# An antibody Fv against a Ruminococcus acyl carrier protein

A helical glutamate on this Ruminococcus acyl carrier protein stands out at the binding site, where arginines of the starting antibody converge on it. All structures and binding outcomes here are computed, and none has been tested experimentally.

Target: MFEIMKKVLEEEYGITDIAPDMNIRRDLGLSSFDLMNLICIVEERFGIELDEEQYRHLTTVGEMCDMVGALAEKQGI

Starting Fv: VH: EVQLVESGGGLVQPGGSLRLSCAASGFTLSRSRIHWVRQAPGKGLEWVAYIRVRSGKTYYADSVKGRFTISADTSKNTAYLQMNSLRAEDTAVYYCARRGPNKNPFSPVILSFHYWGQGTLVTVSS VL: DIQMTQSPSSLSASVGDRVTITCRASQSVSLTFAWYQQKPGKAPKLLIYSASRLQSGVPSRFSGSRSGTDFTLTISSLQPEDFATYYCQQLYGFLTTFGQGTKVEIK

Here is the predicted structure of the unmutated complex.
């Protein structure tokens, strides 16, 4: 999951040198607009649904990858 | 082949109600996300509503919030737009639309509407 | 809240002309930006997604680009079938906004 997420962030946002402990908002430099669109991209690529309650509490790239991986397995991978 | 077919349009008086249908074929609605987009005569496109069919979660444009309800019946592979308290400014052709195609997590994502129905006309007039 | 200004609202052109249509968006995000073509009595047709990516089956005379918050649709050599109305679209989360449209008419 992390390697796929790195590719998404690199291709769609041009963000490189990504580590799992990086903060999604602070360290990636994403605006609120960028974050909302990243959520849409993630949902579409992995065939999952993300609620505000789920992504509001995310702080790091690793946390996002873990949640996306779990949802992809649960909702229909 | 993916198809979306709208129906249920017609003439209705102000304050009245109408339910539109969006019949889907070529894909299973239960894992899909369906949008309604309308176009007043001679005017531009306006996004109206969106449903995540799997969870039933819904989203609305401010112009219709509280008056319109989007829903889906997966047994009929059909989405609906219930329109209440209709006004003259709701007069439009109503389209249902879907994103895609999106094939795998390594392909570029299409967040835009590739699939559209043919539209159904709603006229709100006394 | 996304605000978009599409210009011009209409233009007249001849077959073979280069046509340029612009949308100014409140945000500069290519991934969520699209262009549509619509002919009378028909549903819109997706031309360009992610600001510059050509949808399958769309002729290569269509192209999209971005400079800051200005997004541009270009038709390099206008064909008879290109007389239509064009709309831009911007996504913000689960909400979307269309531009007001540009009608391309025969001169």
């Amino acid at each position: 999951m992390f390697e796929i997420m790195k590719k998404v962030l690199e291709e769609e946002y041009g963000i490189t040198d990504i580590a799992p402990d990086m903060n999604i908002r602070r360290d990636l430099g994403l605006s609120s607009f960028d974050l909302m669109n990243l959520i849409c991209i993630v949902e579409e690529r992995f065939g999952i649904e993300l609620d505000e309650e789920q992504y509001r509490h995310l702080t790091t790239v690793g946390e996002m990858c873990d949640m996306v991986g779990a949802l992809a397995e649960k909702q229909g991978i | 082949e993916v198809q979306l077919v709208e129906s249920g349009g017609g003439l209705v008086q102000p304050g009245g109600s109408l339910r539109l249908s969006c019949a889907a074929s070529g894909f299973t609605l239960s894992r899909s996300r369906i949008h309604w987009v309308r176009q007043a005569p001679g005017k531009g496109l306006e996004w109206v509503a969106y449903i995540r069919v799997r969870s039933g979660k819904t989203y609305y444009a401010d112009s219709v919030k509280g008056r319109f309800t989007i829903s889906a019946d997966t047994s009929k592979n059909t989405a609906y737009l219930q329109m209440n308290s209709l006004r003259a400014e709701d007069t439009a052709v109503y389209y249902c639309a879907r994103r895609g195609p999106n094939k795998n997590p390594f392909s570029p994502v299409i967040l835009s509407f590739h699939y559209w129905g043919q539209g159904t006309l709603v006229t709100v007039s006394s | 809240d996304i605000q978009m200004t599409q210009s011009p609202s209409s233009l007249s052109a001849s077959v073979g002309d280069r046509v340029t249509i612009t949308c100014r968006a409140s945000q500069s995000v290519s991934l969520t930006f699209a262009w549509y073509q619509q002919k009378p009595g028909k549903a819109p047709k997706l031309l360009i997604y992610s600001a510059s990516r050509l949808q399958s089956g769309v002729p290569s005379r269509f192209s999209g680009s971005r400079s800051g918050t200005d997004f541009t649709l270009t038709i390099s050599s206008l064909q008879p079938e290109d007389f239509a109305t064009y709309y831009c679209q911007q996504l913000y989360g689960f909400l979307t906004t269309f531009g007001q449209g540009t009608k391309v008419e025969i001169k």

Numbering is sequential along each chain. Antibody residues are marked heavy or light, and each design is compared with the incumbent, the best so far.

Initially, heavy Arg33 and Arg99 form salt bridges with that glutamate, target Glu44, while heavy Arg52 pairs with target Glu43. The light chain covers target Tyr13, Phe33 and Asn37.

## Design 1: heavy L111A, light G93D

What is the predicted binding consequence?

Result: Decline, and a large one. In CDR-H3, heavy Leu111 rests against target Cys40, Ile41 and Glu44, while in CDR-L3 the backbone of light Gly93 hydrogen-bonds to target Asn37. The variant cannot be placed reliably. Alanine may leave a cavity, or aspartate may crowd a close backbone approach.

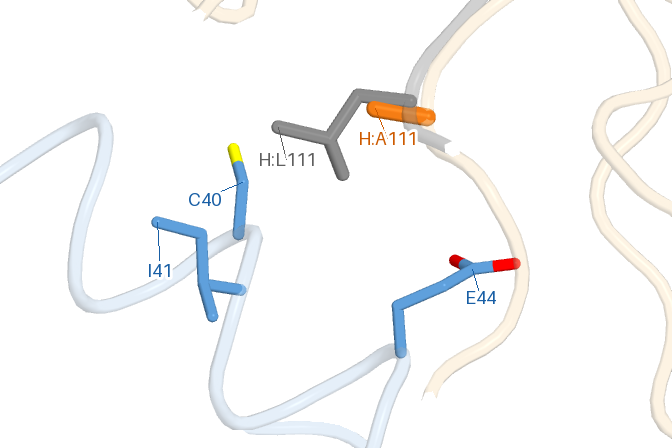
Heavy L111A, laid onto the earlier pose, near target Cys40, Ile41 and Glu44 (old side chain gray, new orange, target blue). In every panel, a dashed line is a polar contact in that particular model; the text goes by what most predictions agree on, which may be fewer bonds.

## Design 2: light R53Y

True or false: is this variant predicted to bind about as well as the incumbent?

Result: True. Neither side chain at this CDR-L2 position touches the target consistently, which probably explains the indifference. The incumbent stays.

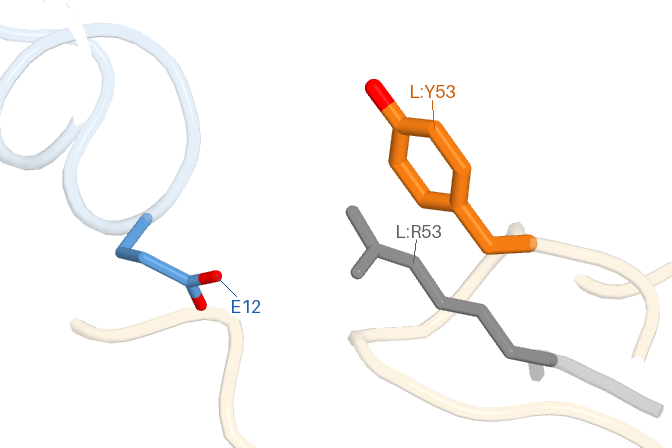
Light R53Y with target Glu12.

## Design 3: heavy S32A, heavy V109T, light L31R

Is binding expected to be better or worse?

Result: Neither, it should be similar. Heavy Thr109 keeps valine's contact with target Glu44, reaches Ile41 and hydrogen-bonds to Arg45. Light Arg31 retains leucine's contact with target Tyr13 but loses Glu12, and heavy position 32 remains unengaged. Gains and losses may cancel, and nothing is kept.

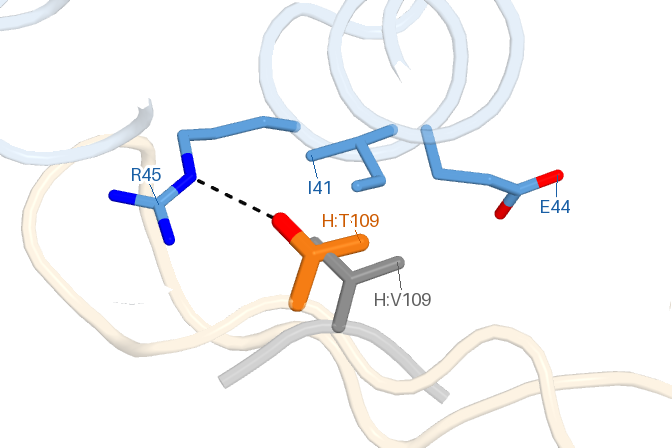
Heavy V109T with target Ile41, Glu44 and Arg45.

## Design 4: heavy S55Y, heavy L111F

What is the predicted net effect on binding?

Result: A net loss. Heavy Ser55 in CDR-H2 hydrogen-bonds to target Glu49, and heavy Leu111 lies against the helix bearing Glu44. The variant's pose is uncertain, but either aromatic ring could be too bulky.

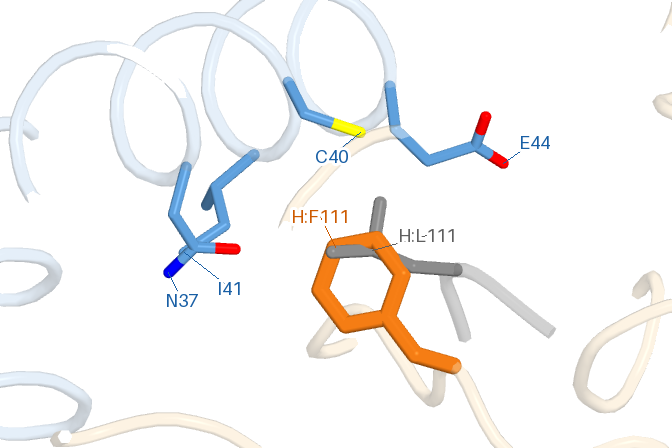
Heavy L111F with target Asn37, Cys40, Ile41 and Glu44.

## Design 5: heavy R33V, heavy K57Q, heavy V109I

Which word describes the predicted change in binding?

Result: Decline. The mutations remove the charges that pair heavy Arg33 with target Glu44 and heavy Lys57 with target Asp51, and enlarge heavy Val109 beside target Arg45. No dependable pose emerges. Losing positive charge against an acidic surface is a plausible cause.

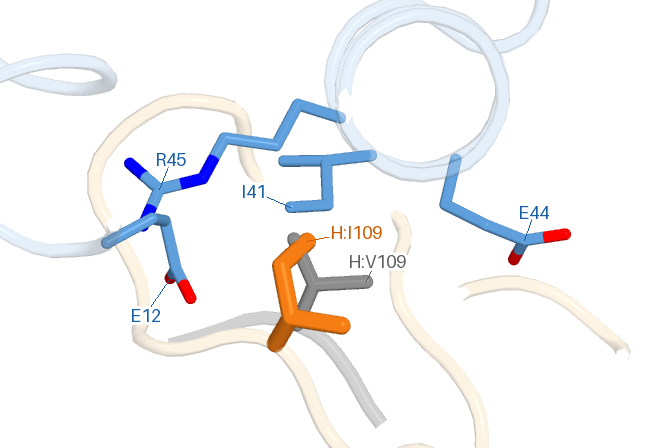
Heavy V109I with target Glu12, Ile41, Glu44 and Arg45.

## Design 6: heavy S107T, light T32R

Is it true that this variant and the incumbent are predicted to bind about equally?

Result: False; the variant is predicted to bind better. In CDR-L1, light Thr32 touches target Asn37, whereas the longer arginine forms a salt bridge with target Glu12 and lies against Ile41. Light Ser30 also gains a hydrogen bond to target Glu12. Heavy Thr107 preserves serine's backbone bond to target Arg45, so arginine is the likelier contributor, though it is not tested alone. Both mutations enter the incumbent.

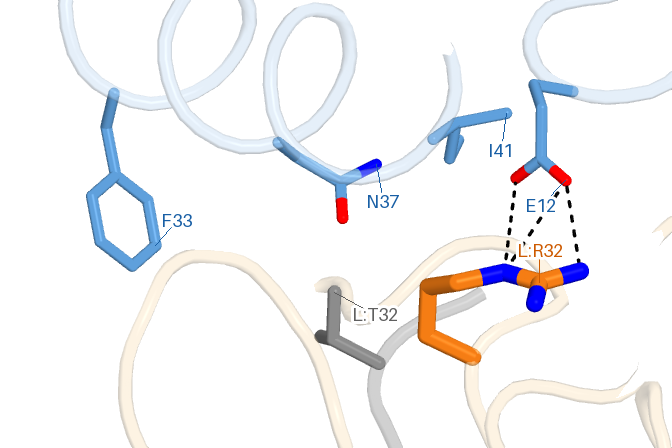
Light T32R with target Glu12, Phe33, Asn37 and Ile41.

## Design 7: heavy N104I, light Y92R

Would modelled binding be better or worse?

Result: Much worse. Light Tyr92 hydrogen-bonds to target Tyr13 and Asp34 and packs against Phe33 and Asn37. Arginine instead pairs with target Asp34 and reaches Gly29 and Ser31 as the pose shifts. Heavy position 104 loses its faint contact with target Arg45. A new salt bridge apparently cannot replace the ring's broad fit.

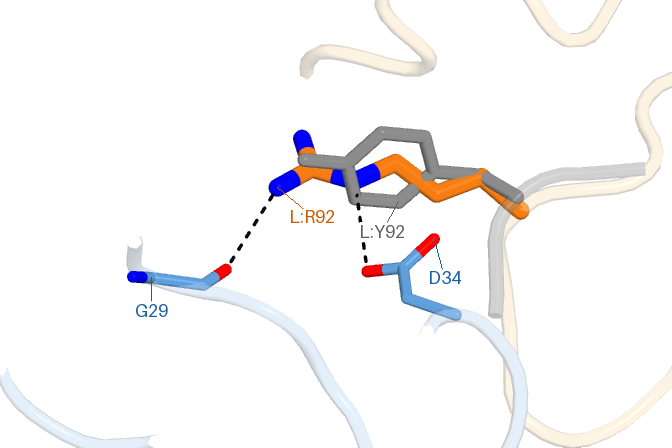
Light Y92R with target Gly29 and Asp34, the old binder laid onto the new pose.

## Design 8: heavy R33S, light G93D

What net change in binding is expected?

Result: A large net loss. In the incumbent, heavy Arg33 of CDR-H1 bridges target Glu43 and Glu44, which short, neutral serine cannot do. Light G93D again adds an acid beside target Asn37. With no trustworthy pose, either mutation could be responsible.

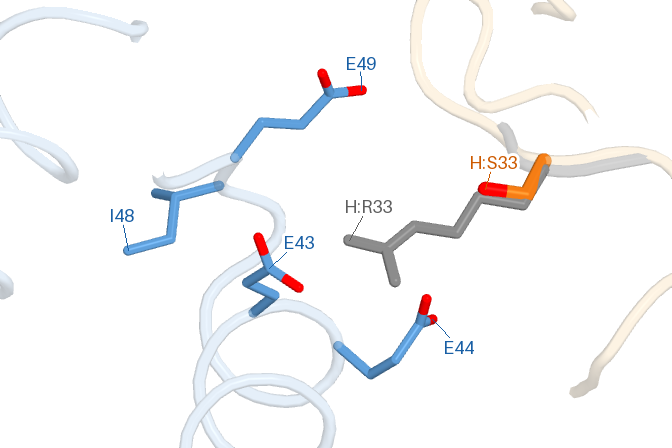
Heavy R33S, laid onto the earlier pose, with target Glu43, Glu44, Ile48 and Glu49.

## Design 9: heavy R54P, heavy S55T, heavy N102S

How does predicted binding respond?

Result: Decline. Heavy Pro54 only grazes target Glu49, where arginine packs, and heavy Thr55 touches it without serine's hydrogen bonds. Heavy Ser102 contacts target Glu44 but loses asparagine's bonds to the backbone of Glu44 and Arg45. These polar losses seem to outweigh new contacts elsewhere.

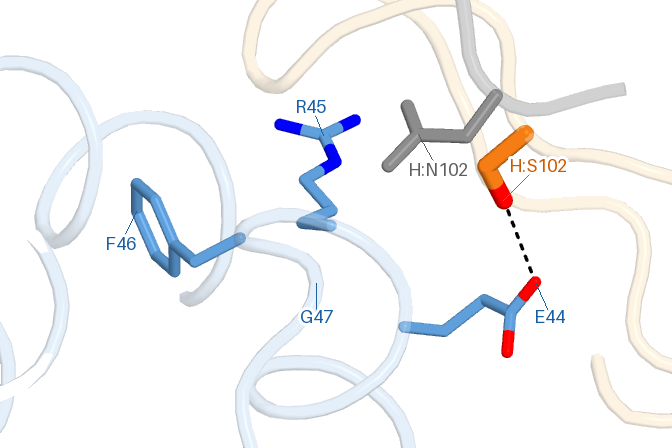
Heavy N102S with target Glu44, Arg45, Phe46 and Gly47.

## Design 10: heavy P108G, light F94P

True or false: should this variant bind about as well as the incumbent?

Result: False; it is predicted to bind worse. Light Pro94 still touches target Met36 and Cys40, and heavy position 108 stays marginal. However, the salt bridge from heavy Arg33 to target Glu44 disappears. The local contacts explain little, though removing one proline and adding another may reshape the loops.

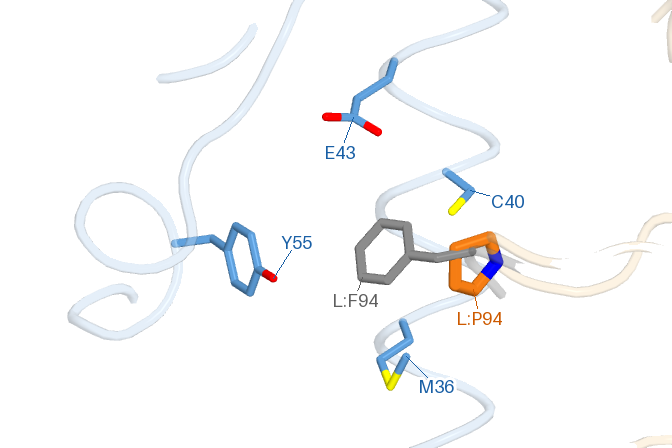
Light F94P with target Met36, Cys40, Glu43 and Tyr55.

## Design 11: light L91N

Would the antibody be expected to bind better or worse?

Result: Better. Both side chains merely brush target Asn37, so the effect is probably indirect. Elsewhere, heavy Leu111 gains contact with target Ile41, and heavy Arg33 bonds to the backbone of target Ile48. Yet heavy Arg33 and Arg99 lose their salt bridges to target Glu44, so contacts do not clearly explain the gain. This becomes the incumbent.

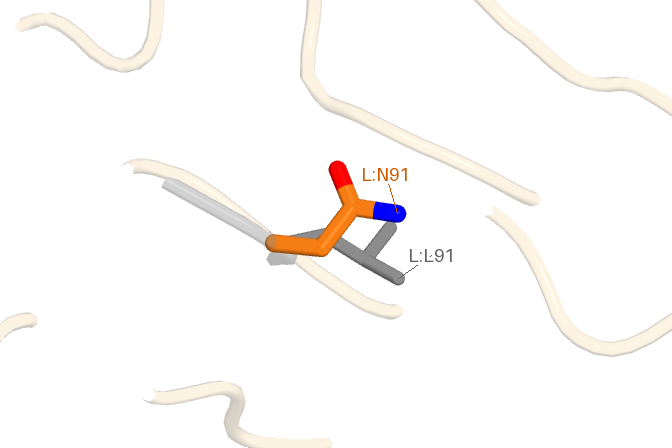
Light L91N, with no target residue close enough to draw.

## Design 12: heavy R54D, heavy I110V, light F94S

What is the net effect on computed binding?

Result: A large net loss. Heavy Asp54 puts negative charge beside target Glu49, replacing an arginine that contacts Glu49 and Gln75. Light Ser94 gives up phenylalanine's packing on target Met36, Cys40 and Tyr55. Heavy position 110 remains peripheral. Repulsion and lost hydrophobic contact may both contribute.

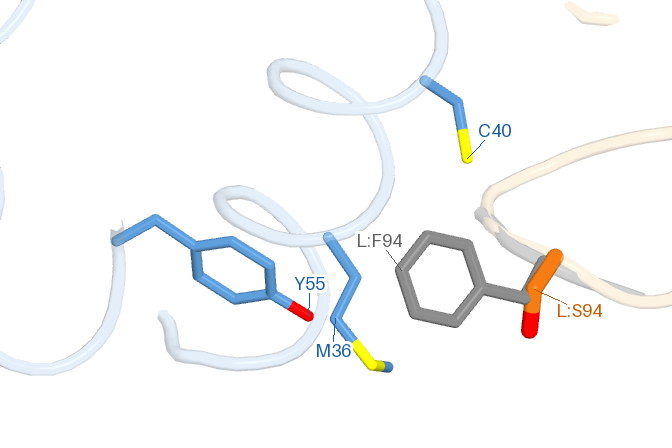
Light F94S with target Met36, Cys40 and Tyr55.

## Design 13: light V29I, light S30Y, light F94Y

What verdict sums up the predicted effect on binding?

Result: Improvement. Light Tyr94 keeps the ring against target Met36 and Cys40, and its hydroxyl allows a hydrogen bond to target Tyr55. Light Tyr30 trades serine's bond to target Glu12 for packing on Tyr13, while light position 29 stays out of steady contact. The heavy-chain salt bridges to target Glu44 return. Credit cannot be divided, and all three mutations join the incumbent.

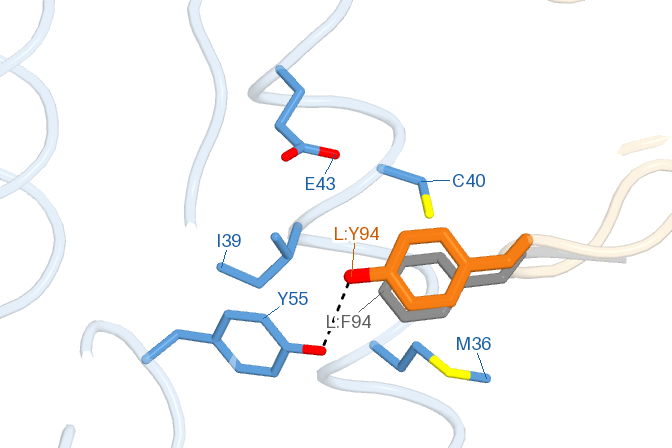
Light F94Y with target Met36, Ile39, Cys40, Glu43 and Tyr55.

## Design 14: heavy R52I, heavy N102Y, light Y92N

Is it true that predicted binding stays about level with the incumbent?

Result: False; it is predicted to be far worse. The mutations replace heavy Arg52, which pairs with target Glu43, heavy Asn102, which hydrogen-bonds to target Glu44, and light Tyr92, which spans target Phe33, Asp34 and Asn37. The variant finds no convincing pose, perhaps because several anchors change together.

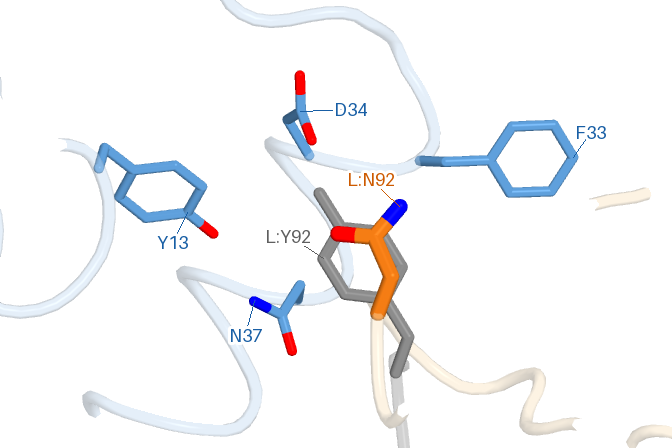
Light Y92N with target Tyr13, Phe33, Asp34 and Asn37.

## Design 15: heavy R31M, heavy T107W, heavy V109K

Is predicted binding better or worse?

Result: Worse. Heavy Met31 loses arginine's hydrogen bond to the backbone of target Gln75, and heavy Trp107 adds bulk with little contact. Heavy Lys109 keeps valine's contact with target Glu44 but loses Arg45, possibly through repulsion. Heavy Pro105 also loses its backbone bond to target Arg45. The incumbent stays.

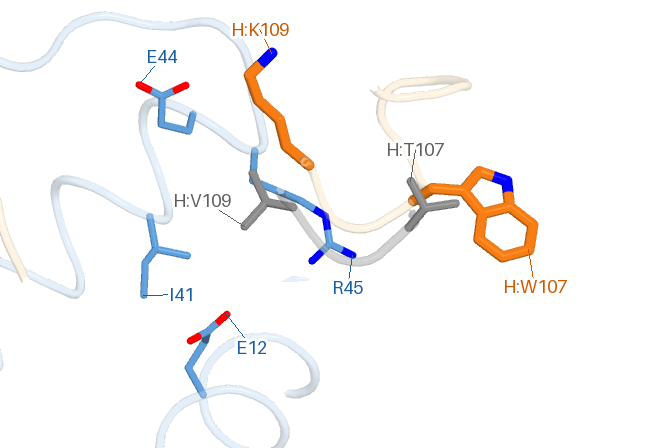
Heavy V109K and T107W with target Glu12, Ile41, Glu44 and Arg45.

## The final design

Design 13 is the overall best, carrying heavy S107T and light V29I, S30Y, T32R, L91N and F94Y. It is predicted to bind far better than the start, with moderate confidence in its modelled interface.

Final Fv: VH: EVQLVESGGGLVQPGGSLRLSCAASGFTLSRSRIHWVRQAPGKGLEWVAYIRVRSGKTYYADSVKGRFTISADTSKNTAYLQMNSLRAEDTAVYYCARRGPNKNPFTPVILSFHYWGQGTLVTVSS VL: DIQMTQSPSSLSASVGDRVTITCRASQSIYLRFAWYQQKPGKAPKLLIYSASRLQSGVPSRFSGSRSGTDFTLTISSLQPEDFATYYCQQNYGYLTTFGQGTKVEIK

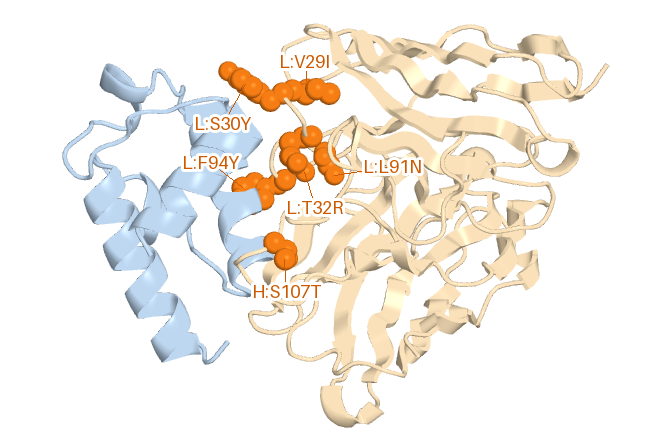
The final complex, target pale blue and binder pale orange, with side chains that differ from the start as orange spheres.

## What this target wants

The predictions favor positive charge facing the target's acids: arginines at heavy 33 and 99 for Glu44, heavy 52 for Glu43, heavy 54 near Glu49, and light 32 for Glu12. Heavy Ser55 and Asn102 supply compact hydrogen-bonding partners.

They also favor tyrosines at light 30, 92 and 94, covering target Tyr13, Phe33, and Met36 with Cys40, respectively. Medium-sized heavy Val109 and Leu111 suit the helix around target Ile41 and Glu44, and asparagine is preferred to leucine at light 91.

The models argue against acids at heavy 54 or light 93, shrinking or enlarging heavy Leu111, and removing the rings at light 92 or 94. These cautions come from combined mutations, so each remains an inference.